# Redesigning a Two-Helix Minibinder Against a Polyprenyl Synthetase

The target is a polyprenyl synthetase from Actinomycetes, and the sequence shown may be one domain of it.

Target sequence: MTSTDAATEGHEADVLLERTRSAVDPQLRAAVESLPGGMRRVAMYHFGWQNADGSPASGQAGKAVRPALVLAAARAAGGDPERAVRAAVAVELAHNFTLLHDDVIDEDATRRHRPTAWAVFGIPDAVITGDAMLALAQRLLAEDPHPAAARASARLSTCVIELCAGQQADCAFEERGPDDVSLDECLTMAMAKTGALLGCACALGALYAGADERSVDAMDGFGREAGLAFQLIDDLIGIWGTRPVRANRSARTWPRTRSHCRWWPRSPPAPRPPPSWPPSTKGP

Starting binder sequence: MESEEEKKEEKEEFVEEVEEDIEFMRKIQDKVIEIFEEAVKSDDDDDDDDDDDEEEKKEKLEKNLKELMKVFIVFILSKFQKMMEKI

Here is the predicted structure of the unmutated complex.
């Protein structure tokens, strides 16, 4: 009984994520296809739906974790998840615009074993497509007749500002020595780059369910803290999962040079930060 | 139909349940930080240790991290399932 509980729950999560894709991917794809010509081609490539030459491809939009959180939060708060699908699409568009821009900023030439959008189409087109994708996310919310849509748009905008602040902090950390970045700074950055959008996803779900502001804020906190916890665990597993057993006494060879983890004091690099990072400080 | 008092109590219970989940996740974060700090401290303090003992400590640490990730994944998956069923 207990030996199969984790496997059973893992299978149920895959079913829930697949249900989310079925509900969300048609609207996500339709939104992307509404973009004008050149930007549409770049976005369709990014999502894996087209090859670089424009021919169809059989890729998927990703794991749909953030859209799933929107729908699950809507249900948990007493609402109809179907009415929150547009909010889930908007969150996924915001996530993916950050991927387009982060690949440029981090000079990442590959993603999921394919060349990144900037590597195929050039930096200007990747940046412009990311800009358009963010605007598309906001337009979807603005056009939604749902009474929560204006407040959802405001929360998503605030979240994107936090994401930008986190990315700015991540870039600034690259100019500092690894011992100059405190744990608190790393955690704040990780919250800004990872937790904030997961918090926003849960908040938007609750908001579309008609939940009061206290409940919406609690769901934001839930998503934020879950995202931070996941990122910290994932970073540590990545460090230890790649180390040879024969790494002797060289714990200092922990991947200090890996981009995800290089800001973590002494060994694990900083997770990608959430956008709640204040502009700020090396210390008191 | 539920009374105004019953609706208020239900909202308070929802928030309390969510806040308990937040506290659990913060405990997971604290545990991860403790595991990391223990690993860094052990590495910095070693001058004369047996190499076999050091490798055994690193293997135990990796095993503990993988177990912690399994617990966290099960908790998150359980919360997704419970959230989808609660309504």
């Amino acid at each position: 009984m207990t030996s199969t509980d984790a496997a059973t729950e893992g299978h149920e999560a895959d079913v829930l994520l697949e249900r989310t894709r079925s509900a969300v991917d048609p609207q996500l794809r339709a939104a992307v296809e509404s973009l004008p010509g050149g930007m549409r081609r770049v976005a369709m490539y990014h999502f894996g739906w087209q090859n670089a030459d424009g021919s169809p491809a059989s890729g998927q939009a990703g794991k749909a974790v953030r859209p799933a959180l929107v729908l699950a939060a809507a249900r948990a708060a007493g609402g109809d998840p179907e009415r929150a699908v547009r909010a889930a699409v908007a969150v996924e568009l915001a996530h993916n615009f950050t991927l387009l821009h982060d690949d440029v900023i981090d000079e990442d030439a590959t993603r999921r074993h394919r060349p990144t959008a900037w590597a195929v189409f050039g930096i200007p087109d990747a940046v412009i497509t990311g800009d358009a994708m963010l605007a598309l996310a906001q337009r979807l919310l603005a056009e939604d007749p749902h009474p929560a849509a204006a407040r959802a748009s405001a929360r998503l905008s605030t979240c994107v500002i936090e994401l930008c602040a986190g990315q700015q902090a991540d870039c600034a950390f690259e100019e500092r020595g690894p011992d100059d970045v405190s744990l608190d700074e790393c955690l704040t950055m990780a919250m800004a780059k990872t937790g904030a959008l997961l918090g926003c996803a849960c908040a938007l779900g609750a908001l579309y369910a008609g939940a009061d502001e206290r409940s919406v804020d609690a769901m934001d906190g839930f998503g934020r803290e879950a995202g931070l916890a996941f990122q910290l665990i994932d970073d540590l597993i990545g460090i230890w999962g790649t180390r040879p057993v024969r790494a002797n006494r060289s714990a200092r060879t922990w991947p200090r040079t890996r981009s995800h983890c290089r800001w973590w004091p002494r060994s694990p690099p900083a997770p990608r930060p959430p956008p709640s990072w204040p502009p700020s400080t090396k210390g008191p | 139909m539920e009374s105004e008092e019953e609706k208020k109590e239900e909202k308070e219970e929802f928030v309390e349940e969510v806040e308990e989940d937040i506290e659990f996740m913060r405990k997971i974060q604290d545990k991860v930080i403790e595991i990391f700090e223990e690993a860094v401290k052990s590495d910095d303090d070693d001058d004369d240790d047996d190499d076999d003992d050091e490798e055994e400590k690193k293997e135990k640490l990796e095993k503990n991290l993988k177990e912690l990730m399994k617990v966290f994944i099960v908790f998150i998956l359980s919360k997704f399932q419970k959230m989808m069923e609660k309504i």

Nothing here was measured in a lab: the structures are computed, and each effect was called from a structure prediction model's own score for the interface.

## p.Val40Ile

We began with the starting design as the best design so far, and p.Val40Ile was predicted to leave binding about unchanged. Val40 sat near the end of the binder's first helix, against the target's Arg266. Ile40 had no steady contact with the target. Both side chains are aliphatic and differ little in size, which may be why the swap mattered so little. The starting design was kept.

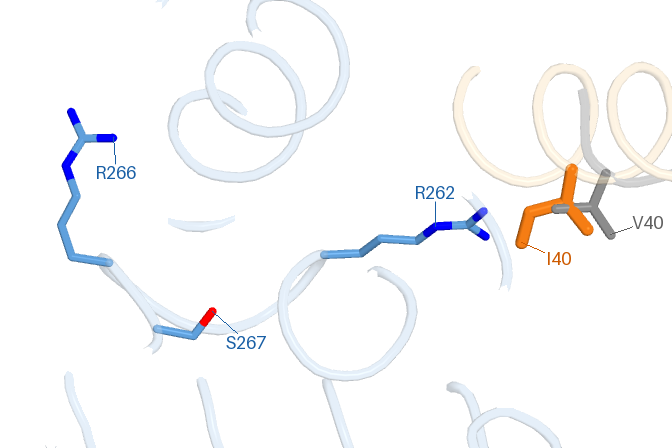
Close-up of p.Val40Ile, with the old side chain in gray, the new one in orange and target residues Arg262, Arg266 and Ser267 in blue. Throughout, dashed lines are the polar contacts of just the one model drawn; the text counts only contacts that most of the models share.

## p.Ile28Met

The next design, p.Ile28Met, was predicted to bind worse than the starting design. Ile28, in the middle of helix 1, made only light contact with the target's Ala229 and Ile233, and Met28 held neither steadily. Contacts also went missing elsewhere: binder Phe14 from Ala76, Val40 from Arg266 and Met83 from Ala72. Methionine is the more flexible side chain, so it may settle less well in this nonpolar spot. The starting design stayed in place.

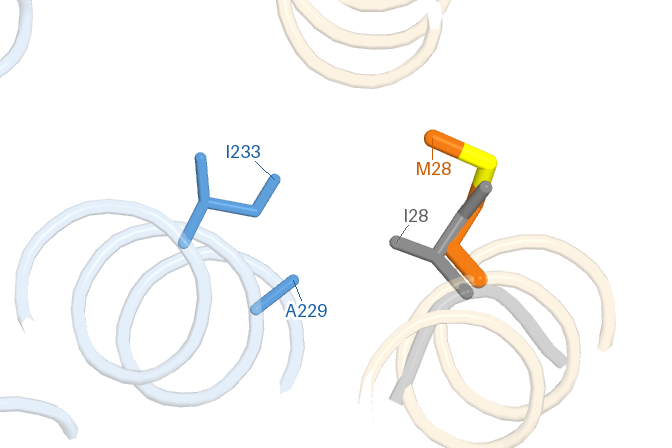
Close-up of p.Ile28Met, old side chain gray and new one orange, with target residues Ala229 and Ile233 in blue.

## p.Phe14Leu/p.Lys58Leu

This pair of replacements was computed to be unfavorable. Phe14, early in helix 1, had packed against the target's Ala76, Ala77, Ser215 and Met219. Lys58, in helix 2, had only brushed Trp240 and Arg243. In the new model neither leucine was placed with confidence, so the new contacts can't be read. Leucine lacks phenylalanine's aromatic ring, and that loss may have hurt at position 14, but the two changes came together and neither can be blamed alone. We still had the starting design.

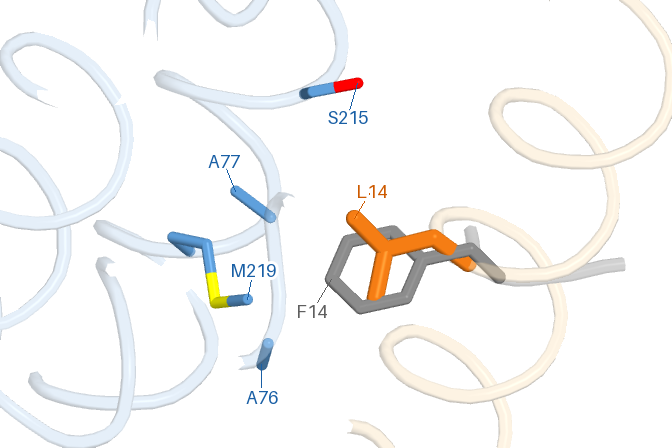
Close-up of p.Phe14Leu, showing the old side chain in gray, the new one in orange and target residues Ala76, Ala77, Ser215 and Met219 in blue.

## p.Lys58Met/p.Lys79Tyr

Here the ranking was about level with the starting design. Both replacements sat in helix 2, and both gained contacts: Met58 packed on the target's Trp240 and Arg243, while Tyr79 packed on Met219 and Phe222, where Lys79 had only grazed Phe222. Against that, binder Val40 lost Arg266 and Val74 lost Ala6. Perhaps the gains and losses offset each other. With no predicted improvement, the starting design was retained.

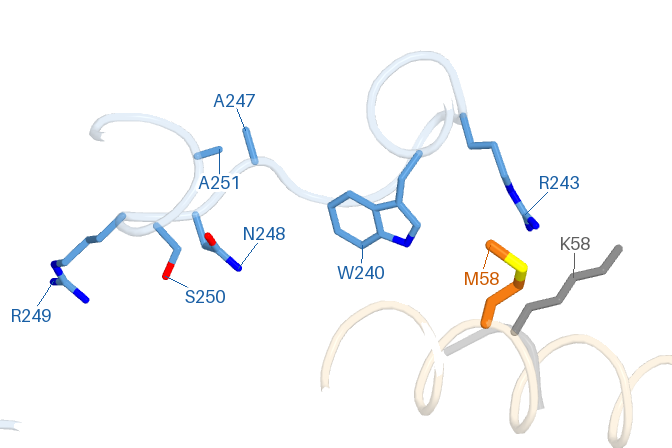
Close-up of p.Lys58Met, old side chain gray and new one orange, near target residues Trp240, Arg243, Ala247, Asn248, Arg249, Ser250 and Ala251 in blue.

## p.Asp44Tyr

Changing Asp44 to tyrosine was predicted to make no real difference. Asp44 lay at the end of helix 1, where it lightly touched the target's Arg252 and Arg266. Tyr44 lightly touched Ser267 instead. One weak contact replaced another, which fits the flat result, even though tyrosine gave up a negative charge near two arginines. The starting design went forward again.

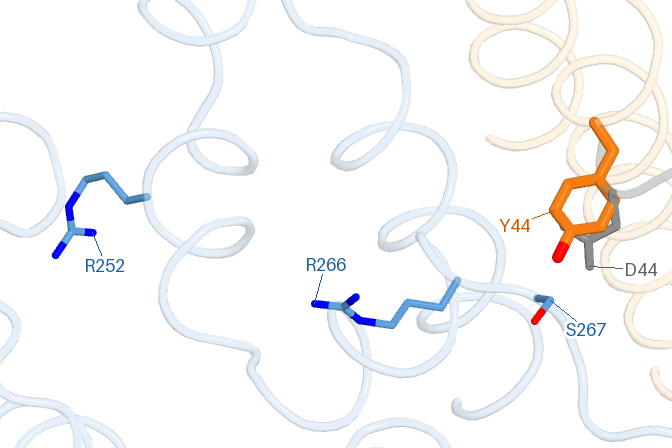
Close-up of p.Asp44Tyr, with the gray old side chain, the orange new one and target residues Arg252, Arg266 and Ser267 in blue.

## p.Lys58Tyr/p.Ile76Phe

This design was predicted to bind better than the starting design, and it became the best design so far. Both changes were in helix 2. Lys58 had barely met the target's Trp240 and Arg243, whereas Tyr58 packed on Trp240. Ile76 had only brushed Ala226, whereas Phe76 packed on Leu69, Phe222 and Ala226. Binder Phe36 also gained Trp240. A plausible reason is that aromatic side chains suit these aromatic and nonpolar target surfaces, though the pair doesn't show which replacement mattered more.

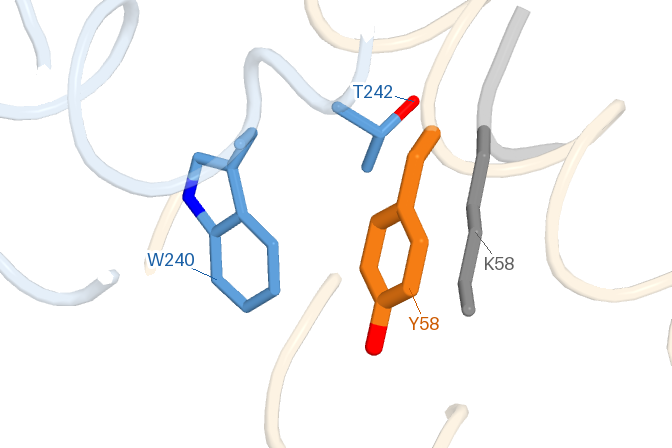
Close-up of p.Lys58Tyr, with the old binder laid onto the new pose, old side chain gray, new one orange and target residues Trp240 and Thr242 in blue.

## p.Phe36His

Made alone on the Tyr58/Phe76 design, p.Phe36His was computed to be favorable and became the new best. Phe36, late in helix 1, had packed on the target's Leu236, Trp240, Trp264 and Pro265. His36 kept the first three, added Trp254, and formed hydrogen bonds to Trp240 and to the backbone of Pro265. Binder Val40 also gained Trp240, while Ile87 lost Arg75. Histidine is both aromatic and polar, so it could pack and hydrogen-bond in the same place, something phenylalanine's side chain can't do.

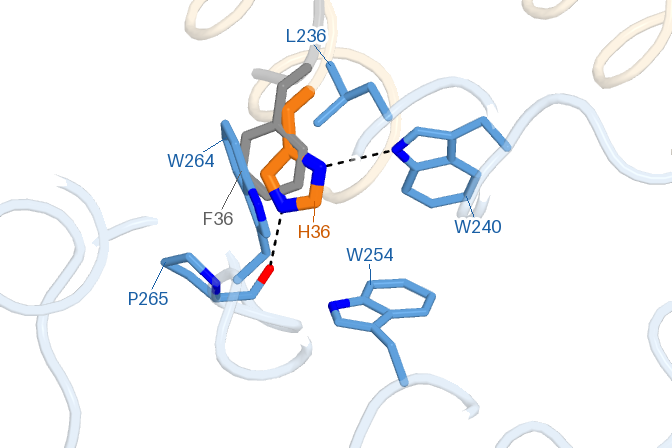
Close-up of p.Phe36His, old side chain gray and new one orange, among target residues Leu236, Trp240, Trp254, Trp264 and Pro265 in blue.

## p.Tyr58Gln/p.Phe76Lys

With both helix 2 aromatics replaced by polar residues, the design ranked worse than the His36 design. Tyr58 had packed on the target's Trp240 and Arg246; Gln58 instead made hydrogen bonds to the backbone of Trp240 and Gly241. Phe76 had packed on Leu69, Phe222 and Ala226; Lys76 only skimmed Val65, Phe222 and Phe230. A new salt bridge from binder Asp43 to Arg243 did not rescue the ranking. A charged lysine probably suits that nonpolar patch poorly, but the two effects can't be separated. The His36 design remained the best.

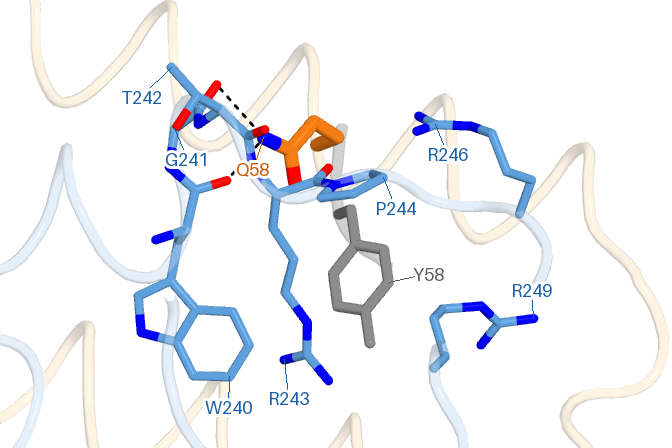
Close-up of p.Tyr58Gln, showing the gray old and orange new side chains with target residues Trp240, Gly241, Thr242, Arg243, Pro244, Arg246 and Arg249 in blue.

## p.His36Ile/p.Ile87Tyr

This design was predicted to bind far more weakly. Ile36 still packed on the target's Leu236 and Trp264, and picked up Trp263, but packing on Trp240 and Trp254 was gone, along with both hydrogen bonds. Binder Val40 also lost Trp240, Arg266 and Ser267. At the tail end of the chain, Tyr87 touched Arg75 and Pro81 only lightly, much as Ile87 had touched Arg75. Isoleucine has neither a ring nor a polar group, a likely part of the drop, although Tyr87 was changed too. His36 stayed.

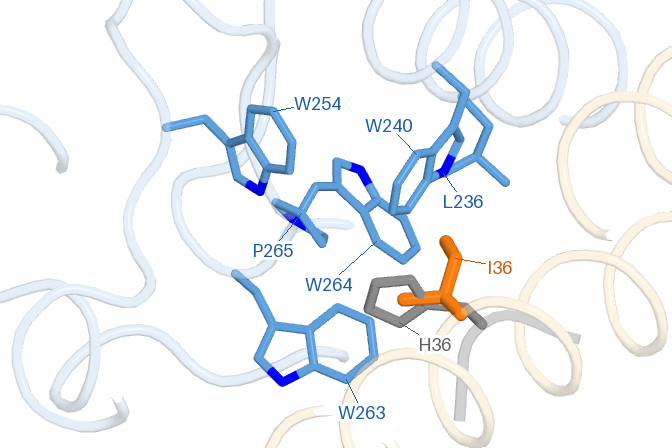
Close-up of p.His36Ile, old side chain gray and new one orange, with target residues Leu236, Trp240, Trp254, Trp263, Trp264 and Pro265 in blue.

## p.Arg26His/p.Tyr58Ala

Together these replacements were predicted to diminish binding. Arg26, in helix 1, had formed a salt bridge with the target's Glu225; His26 kept a hydrogen bond and packing there, but no salt bridge. Ala58 lost the contacts that Tyr58 had made with Trp240 and Arg246. New salt bridges from binder Asp43 and Asp44 to Arg266 did not make up the difference. Alanine is simply too small to replace tyrosine's reach, which may explain some of the loss; the share due to Arg26 is unknown. The His36 design held its place.

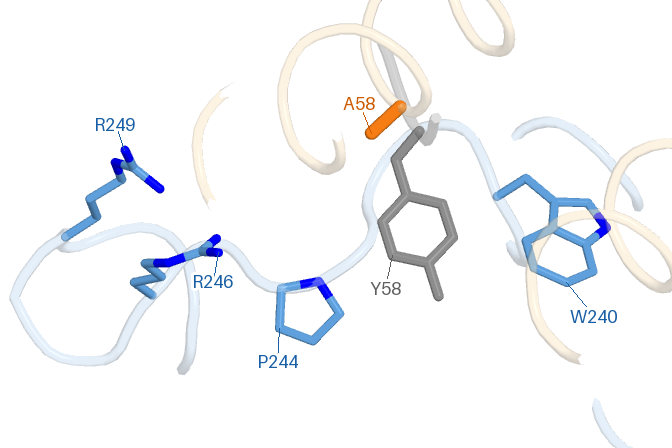
Close-up of p.Tyr58Ala, with the old side chain in gray, the new one in orange and target residues Trp240, Pro244, Arg246 and Arg249 in blue.

## p.Asp21Leu/p.Gln29Tyr

Two helix 1 replacements gave a design that ranked far worse. Asp21 had packed on the target's Phe222. Gln29 had done more: hydrogen bonds to Glu225, both side chain and backbone, plus packing on Leu228, Ala229 and Leu232. Neither new residue was confidently placed. Tyrosine is much bulkier than glutamine and may not fit where Gln29 did, but Leu21 could share the blame. The best design so far was unchanged.

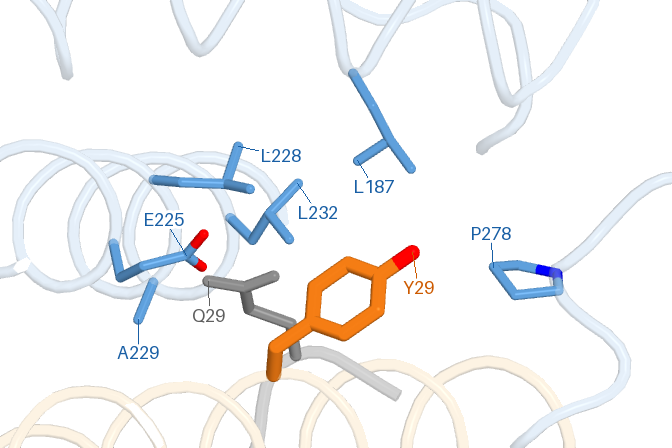
Close-up of p.Gln29Tyr, gray for the old side chain and orange for the new, with target residues Leu187, Glu225, Leu228, Ala229, Leu232 and Pro278 in blue.

## p.His36Asp

Tested alone, p.His36Asp was predicted to bind more weakly than the His36 design. Asp36 hydrogen-bonded to the target's Trp240 and Trp264 and still packed on Leu236 and Trp264. It lost packing on Trp240 and Trp254 and the hydrogen bond to the backbone of Pro265, while binder Val40 lost Ser267 and Pro268. Aspartate is polar but has no aromatic ring, so hydrogen bonding alone seems not to be enough among these tryptophans. His36 was kept.

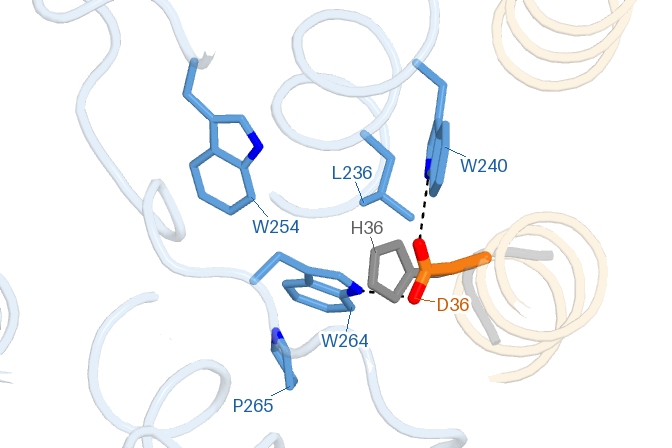
Close-up of p.His36Asp, old side chain gray and new one orange, near target residues Leu236, Trp240, Trp254, Trp264 and Pro265 in blue.

## p.Met25Phe/p.Ser78Gln

This pair was predicted to boost binding and gave a new best design so far. In helix 1, Phe25 packed on the same target residues as Met25 had: Phe222, Glu225 and Ala226. In helix 2, Gln78 lightly touched Glu9, where Ser78 had reached nothing steadily. Nearby, binder Ile22 gained Glu225 and Ile28 gained Ala229; farther off, Asp44 gained Pro268 and Phe80 lost Leu69. An aromatic ring facing Phe222 may help, but Gln78 came along with it, so the credit stays shared.

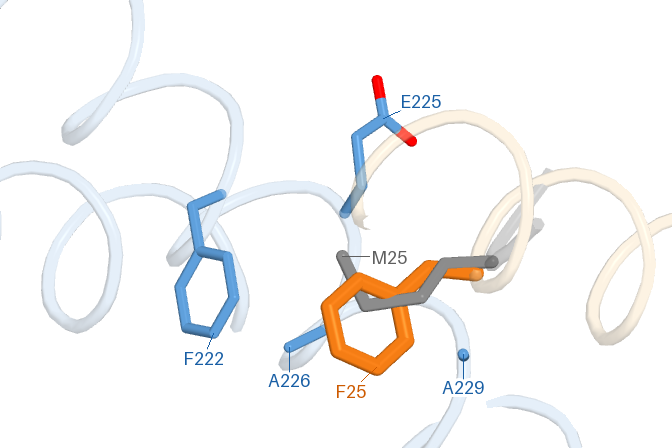
Close-up of p.Met25Phe, showing the old side chain in gray, the new one in orange and target residues Phe222, Glu225, Ala226 and Ala229 in blue.

## p.Met84Trp/p.Ile87Val

Compared with the Phe25/Gln78 design, this one ranked about the same. Met84, near the end of helix 2, had packed on the target's Ala72. Trp84 packed on Leu16, Leu71, Ala72, Arg75 and Pro81, and its backbone hydrogen-bonded to Arg75. Val87 only grazed Arg75. Binder Lys79 gained Phe222, while Asp44 lost Pro268. So many added contacts would suggest a gain, and the contacts don't explain why none was predicted. The Phe25/Gln78 design was carried through.

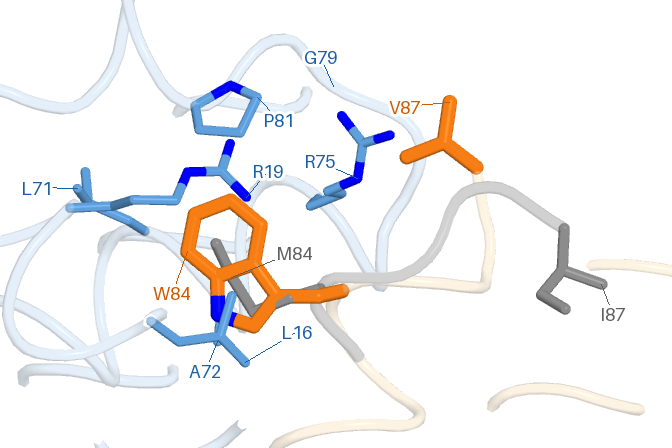
Close-up of p.Met84Trp and p.Ile87Val, old side chains gray and new ones orange, with target residues Leu16, Arg19, Leu71, Ala72, Arg75, Gly79 and Pro81 in blue.

## The Final Design

The overall best was the Phe25/Gln78 design, which also carries His36, Tyr58 and Phe76. It is predicted to bind far better than the starting design.

Final binder sequence: MESEEEKKEEKEEFVEEVEEDIEFFRKIQDKVIEIHEEAVKSDDDDDDDDDDDEEEKYEKLEKNLKELMKVFIVFFLQKFQKMMEKI

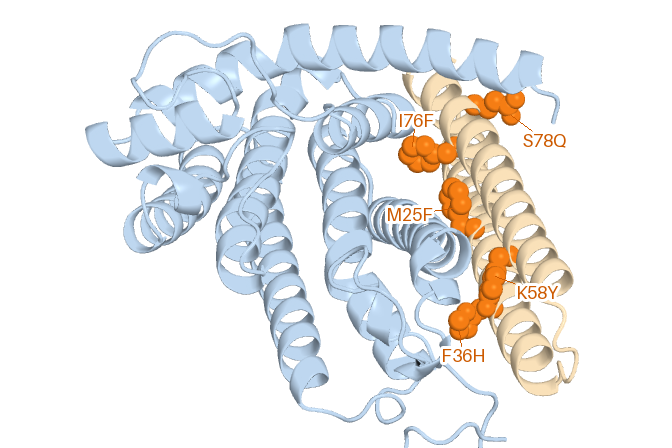
The whole final complex, with the target in pale blue, the binder in pale orange and the side chains that differ from the start as orange spheres.

## What This Target Wants from a Binder

The clearest lesson is at position 36, facing the target's Trp240, Trp254, Trp264 and Pro265. The predictions favor histidine, a ring that can also hydrogen-bond. Phenylalanine and aspartate each ranked worse in single replacements, and isoleucine did far worse alongside another change.

At position 58, by Trp240, tyrosine appeared in the better designs; leucine, glutamine and alanine appeared in worse ones, and methionine in a level one. All came with partners, so this preference is less certain. The same caution applies to phenylalanine at positions 76 and 25, which meet the nonpolar and aromatic surface around Phe222 and Ala226.

Along helix 1, the predictions favor keeping Ile28, since methionine alone ranked worse. They also give reason to keep Phe14 against Ala76 and Met219, and Arg26 and Gln29 at Glu225, though each was tested only in a pair. Positions 40 and 44 tolerated their single replacements, so they look like less pressing places to work.

What to avoid, on these predictions, is losing the ring at position 36, and probably placing a charge at position 76. Nor should contacts simply be counted: Trp84 added several, with no predicted gain.